# Design review: a minibinder for a TfoX N-terminal domain

The binder covers a patch of strands and loops on a TfoX N-terminal domain-containing protein from Actinomycetes. Methionines and aromatic rings give this surface a nonpolar center, bordered by arginines and a lysine.

Target sequence: MDAAAFEDASRTLLKEHPGDERGRMLQSPGLKTSGAFYAFATGNDLVVKLPAARVVELIEAGTGRPCAPRAGRPMRQWVRLTPADAELRLAYPAEAREFVTGLAAW

Starting design, an 86-residue minibinder: MSEEQKEAFKQLIGYLKEFKKKGYISEKELEEMKKLIKKLPKEAKEELLDNIEEIGMMLSGAPKALRKKFEEFRKKLEEVAEEEEQ

In silico complex, binder last:
């Protein structure tokens, strides 16, 4: 997924959620809600924060790959994805946003 | 996790938020964090280390002095979190 594709998804999410903000993770463009990051794009990957069981599910299905900014330390609630179409490029960040919003509510 | 362990975890997250705001943590606060980490079960320690890693991702483009201070802070906390595995 290239920078233009992430920008398109970002514009849609920011339009739907005017209180969300842009930011940077790993020096790459990302999205925040209430100060908490839920998605960013690095290289050809979309990286999203999801429940640990969901991360495992995506990796086992071959859809996702581990997110390990430090080698040997994969993150439990972050997953790397390479969505092929615009619907998935929007759906995954939207799912991640719902998860992160739920964390703040409890 | 016990209520005491849940409270310790919440306090640790609070200290991490403080670091995110001001870019440092005092020696007194660091010693308190070390005591709280020792109370946590393994899974909560791993979750804490994930939160620390998220801060690292946010700081990857920050000034070198701040990144170095964060790395020193992270290493001290990781050392304590991993002690009981020896």
């Amino acid at each position: 997924m290239d920078a233009a594709a992430f920008e398109d998804a970002s514009r849609t999410l920011l339009k739907e959620h005017p209180g969300d903000e842009r930011g940077r993770m790993l020096q790459s463009p990302g999205l925040k809600t209430s100060g908490a990051f839920y998605a960013f794009a690095t290289g050809n990957d979309l990286v999203v924060k999801l429940p640990a069981a969901r991360v495992v599910e995506l990796i086992e299905a071959g859809t996702g790959r581990p997110c390990a900014p430090r080698a040997g330390r994969p993150m439990r609630q972050w997953v790397r994805l390479t969505p092929a179409d615009a619907e998935l490029r929007l759906a995954y960040p939207a799912e991640a946003r719902e998860f992160v919003t739920g964390l703040a509510a409890w | 996790m016990s209520e005491e362990q849940k409270e310790a975890f919440k306090q640790l997250i609070g200290y991490l938020k403080e670091f995110k705001k001001k870019g440092y943590i005092s020696e007194k606060e660091l010693e308190e964090m070390k005591k709280l980490i020792k109370k946590l079960p393994k899974e909560a320690k791993e979750e804490l280390l994930d939160n620390i890693e998220e801060i690292g991702m946010m700081l990857s483009g920050a000034p070198k002095a701040l990144r170095k201070k964060f790395e020193e802070f992270r290493k001290k906390l990781e050392e304590v979190a991993e002690e009981e595995e020896q």

Every structure and effect described here is a model's prediction, plausible but untested by experiment. Each trial mutates the parent sequence, meaning the best design so far, and is compared with it. Mutations always refer to the binder, which meets the target mainly through helix 3, with help from helix 4.

## The nonpolar center and its border

The first trial is D50S/G61R. D50, on helix 3, forms a salt bridge with target R73, while G61, in the following loop, grazes target Q27. The result is a predicted loss. S50 only brushes target K49 and Q77, and R61 finds no steady partner. The binder shifts toward target W106, giving up the bridge from its E53 to target R70 and the backbone hydrogen bond from its M57 to target L26, which may explain the cost.

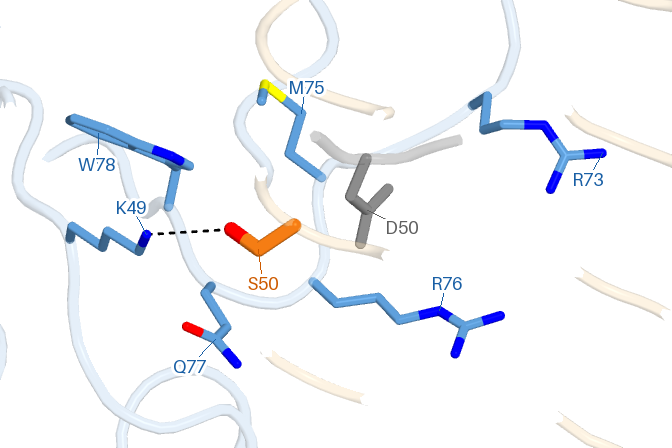
D50S near target K49, R73 and R76, with the old side chain gray, the new one orange and target residues blue. Here and below, any dashes link polar atoms that lie close in one sampled model; the text counts only contacts that most of the models share.

M57L/R74Y changes both contacting helices. M57 nestles among target M25, L26, F40, P69, M75 and W78, and R74, on helix 4, lies against the like-charged target R70. Predicted affinity is far lower. The model cannot place this variant reliably. Branched leucine may fit poorly where flexible methionine does, though the tyrosine could also be responsible.

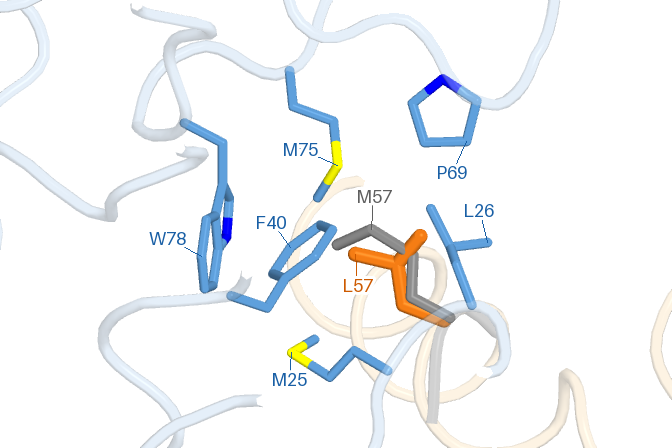
M57L among target M25, L26, F40, P69, M75 and W78.

E54M/R74W replaces that same arginine along with E54, which packs against target K49 and W78, making a salt bridge to the first and a hydrogen bond to the second. This pair ranks far lower, and no dependable binding mode emerges. Methionine cannot reproduce those polar bonds, a likely cost whatever the tryptophan does.

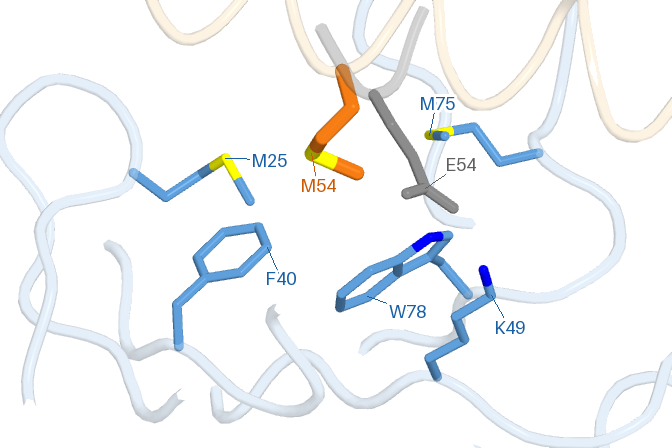
E54M beside target K49, M75 and W78.

M57Y/S60Y puts rings in place of the central methionine and of S60, which rests on target L26 and hydrogen-bonds to the backbone of L26 and Q27. A large predicted loss follows. The binder's placement becomes uncertain, perhaps because tyrosine is too bulky at one or both sites.

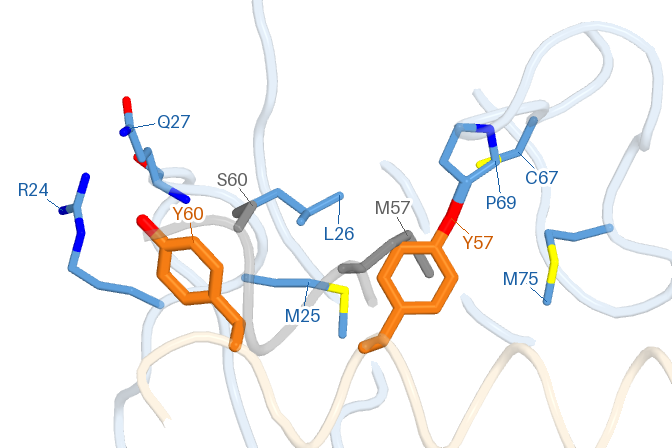
M57Y/S60Y with target M25, L26, Q27, P69 and M75.

## Along the length of helix 3

In E46W/E53A, E46 has only glancing contact with target R73, whereas E53 packs against target R70 and M75 and bridges to R70. The variant ranks lower. W46 leans on target R76, but A53 keeps only target M75, which the binder's M57 no longer touches. The new packing apparently fails to repay these losses.

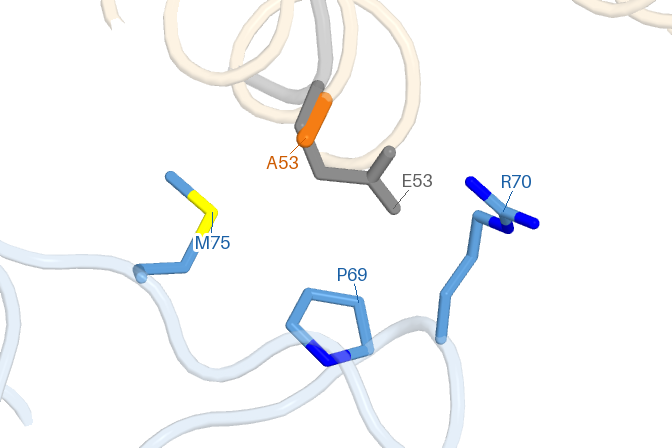
E53A beside target P69, R70 and M75.

M58V/G61T alters M58, which lies on target M25 and F37, and the glycine near target Q27. Predicted affinity falls. V58 keeps both partners, T61 packs against target R24 and Q27, and the backbone of binder S60 gains a hydrogen bond to Q27. The contacts do not explain the drop, although β-branched residues can be awkward in a helix or just after it.

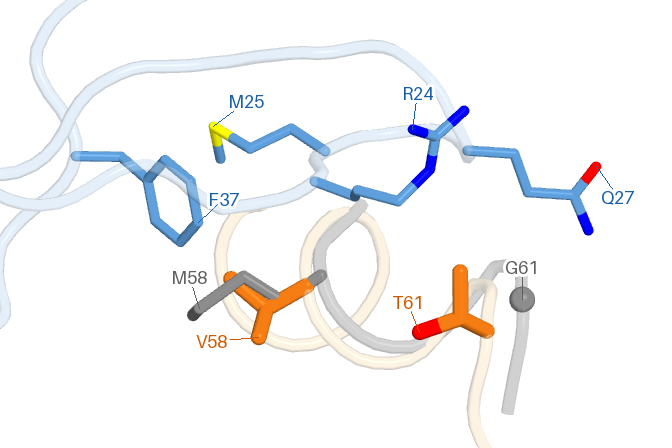
M58V/G61T with target R24, M25, Q27 and F37.

D50F/E53D changes the acids that bridge to target R73 and R70, respectively. It brings a large predicted loss and leaves the model unsure where the binder sits. Phenylalanine removes one charge and aspartate shortens the reach of the other, so both bridges may suffer.

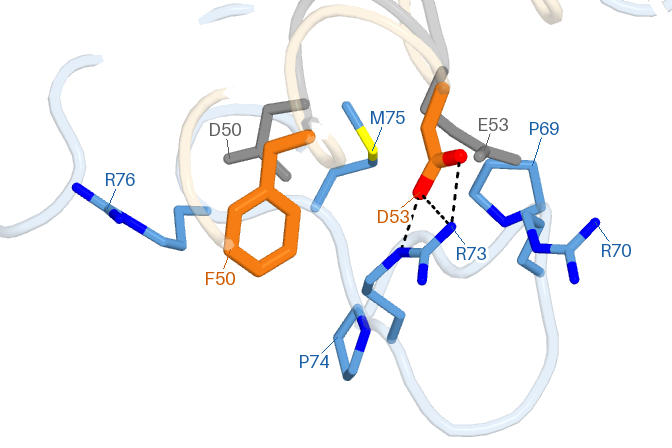
D50F/E53D near target R70, R73, M75 and R76.

L49V/E54R involves binder L49, which just reaches target R73, and the glutamate holding target K49 and W78. Predicted affinity drops sharply. There is no reliable complex to inspect, but an arginine facing the target's lysine would plausibly turn attraction into repulsion.

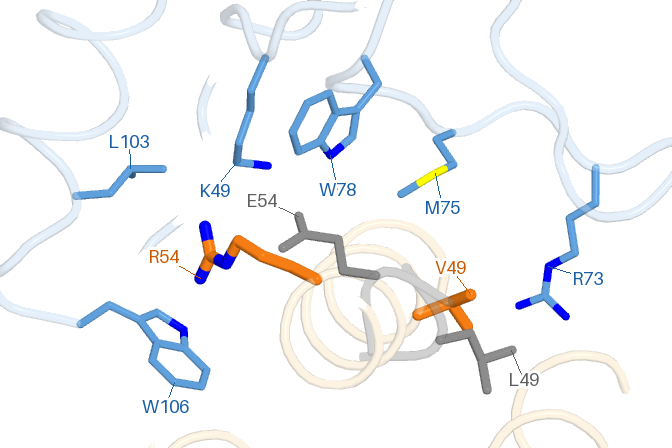
L49V/E54R with target K49, R73 and W78.

E46G/E54D removes the side chain grazing target R73 and shortens the acid at target K49 and W78. This design ranks below the parent sequence. D54 keeps the salt bridge and hydrogen bond but loses the packing, and binder M57 loses target M75. Target R76 gains a hydrogen bond from the G46 backbone and a bridge from binder D50. Glutamate's extra length may matter, or glycine may loosen the helix.

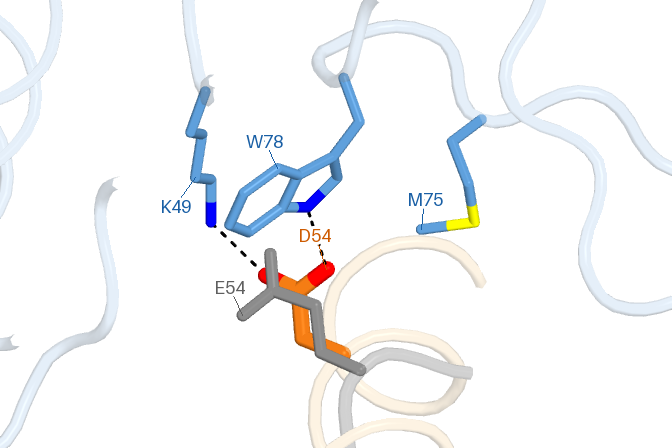
D54 in place of E54, beside target K49, M75 and W78.

## The flanks of the contact helix

E47D/S60A acts at opposite ends of helix 3, where E47 brushes target R76 and S60 bonds to the backbone of target L26 and Q27. The pair gives a predicted gain and becomes the parent sequence. D47 forms a salt bridge with R76, while A60 still rests on L26 without serine's hydrogen bonds. The bridge and alanine's preference for helices could each contribute.

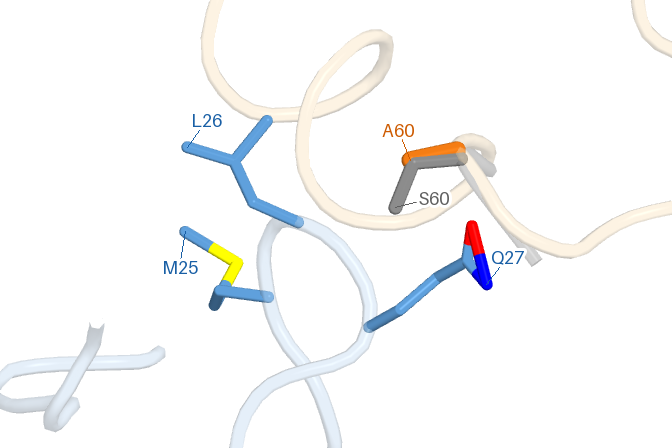
S60A next to target M25, L26 and Q27.

D47E/E53W reverts the aspartate paired with target R76 and replaces the glutamate paired with target R70. It ranks far lower. E47 has no steady contact, and W53 packs against target P69, R70 and M75 without a salt bridge. Binder M57 loses target F40 and P69, and binder R74 leaves target R70, suggesting that the ring crowds its neighbors.

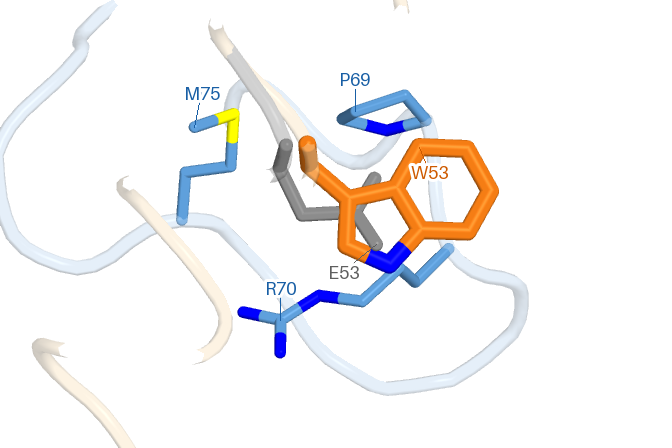
E53W against target P69, R70 and M75.

M57V/A60I introduces β-branched side chains at the central methionine and at the alanine on target L26. The predicted loss is large, with no trustworthy placement. Valine probably cannot reach across the nonpolar center, and isoleucine may be too big for its spot.

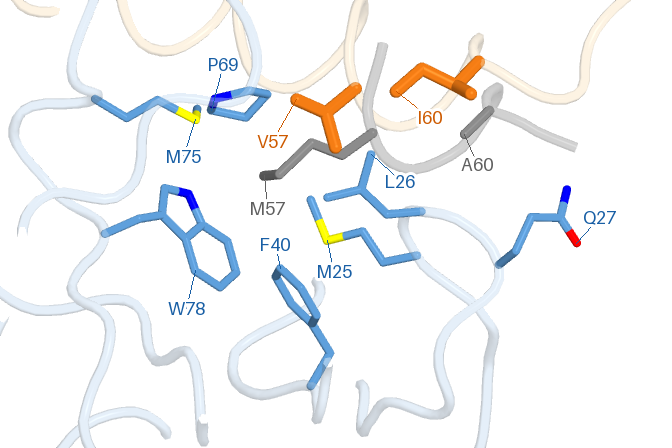
M57V/A60I with target M25, L26, F40, M75 and W78.

## The target's arginine-rich loop

D50M/E78N removes two acids. In the current parent sequence, D50 packs against target M75 and hydrogen-bonds to the backbone of target R76, while E78, on helix 4, bridges to target R70. Predicted affinity is much lower, and the binding mode is unresolved. Losing negative charge opposite this basic loop is a likely cause.

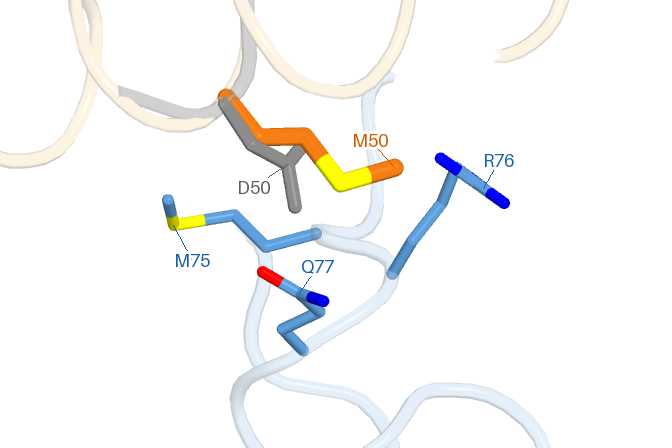
D50M, laid onto the parent sequence's pose, near target M75, R76 and Q77.

D50E/M58E lengthens that same aspartate and puts an acid in place of the methionine on target M25 and F37. The variant ranks higher and is carried forward as the parent sequence. E50 packs against target M75 and R76 and hydrogen-bonds to the backbone of both R76 and Q77. E58 preserves methionine's contacts, presumably through its carbon stem. The longer reach at position 50 is an appealing explanation, but neither mutation is tested alone.

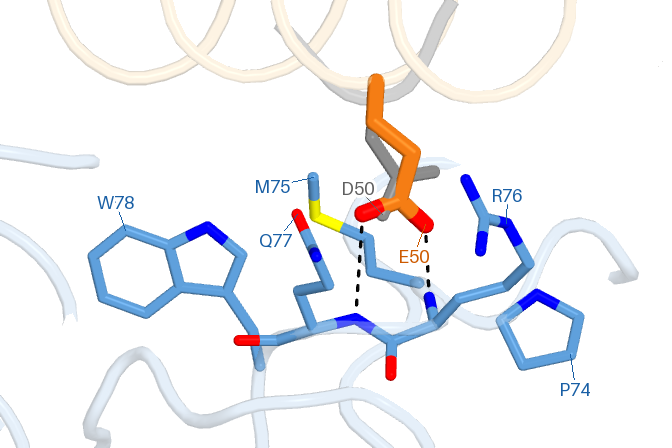
D50E alongside target M75, R76 and Q77.

## Around the binder's turn and N terminus

A60S/F70K restores serine beside target L26 and replaces binder F70, a helix 4 residue with no steady target contact. A large predicted loss results. S60 recovers its hydrogen bonds and K70 stays clear of the target, but binder M57 loses target M75 and W78, and binder R74 loses target R70. Phenylalanine may support the binder's own fold, so the serine need not be the cause.

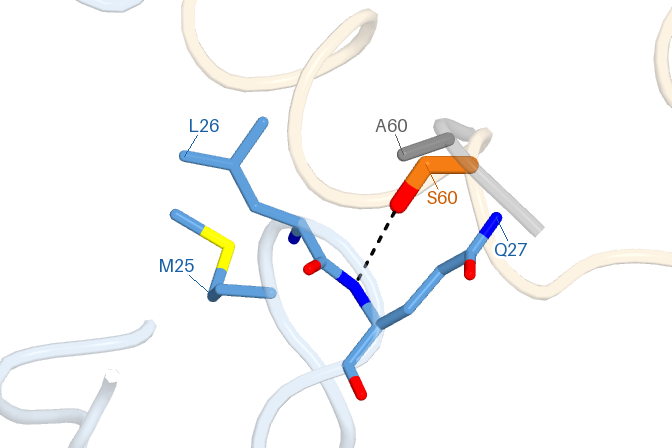
A60S beside target M25, L26 and Q27.

M1L/G61A changes the N-terminal methionine, which in this parent sequence lies on target W106, and the glycine grazing target Q27. The pair ranks far lower. L1 loses W106, A61 still only grazes Q27, and binder M57 loses target M75. The lost packing may matter, or the turn may need glycine's backbone freedom.

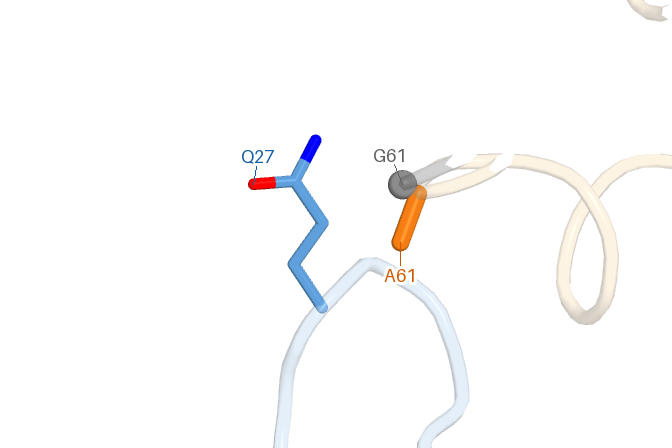
G61A near target Q27.

## The whole interface

The best design carries E47D/D50E/M58E/S60A and ranks far higher than the start, with a confidently predicted interface. That interface also includes packing of binder F9 against target W106 and a salt bridge from binder E82 to target R73.

Final sequence: MSEEQKEAFKQLIGYLKEFKKKGYISEKELEEMKKLIKKLPKEAKEDLLENIEEIGMELAGAPKALRKKFEEFRKKLEEVAEEEEQ

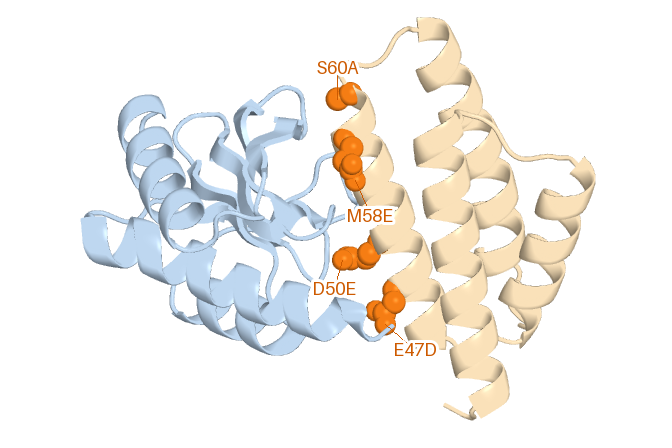
The final complex, with the target pale blue, the binder pale orange and side chains that differ from the start as orange spheres.

Because the mutations come in pairs, preferences at single positions are inferences. The predictions favor flexible methionine at binder position 57, spanning the target's nonpolar center with its backbone bonded to target L26. Around it they favor acids of the appropriate length: D47 for target R76, E50 for the backbone of target R76 and Q77, E53 and E78 for target R70, and E54 for target K49 and W78. Glutamate also fits at 58, over target M25 and F37.

Beside target L26 and Q27, the favored designs stay small, with alanine at 60 and glycine at 61. They also keep binder M1, F70 and R74, despite the last one's like-charged neighbor. The predictions argue against branched or aromatic residues at 57, bulk at 53 or 60, removing or reversing the acidic charges that face the target's basic border, and adding peripheral contacts at the expense of the packing around binder M57.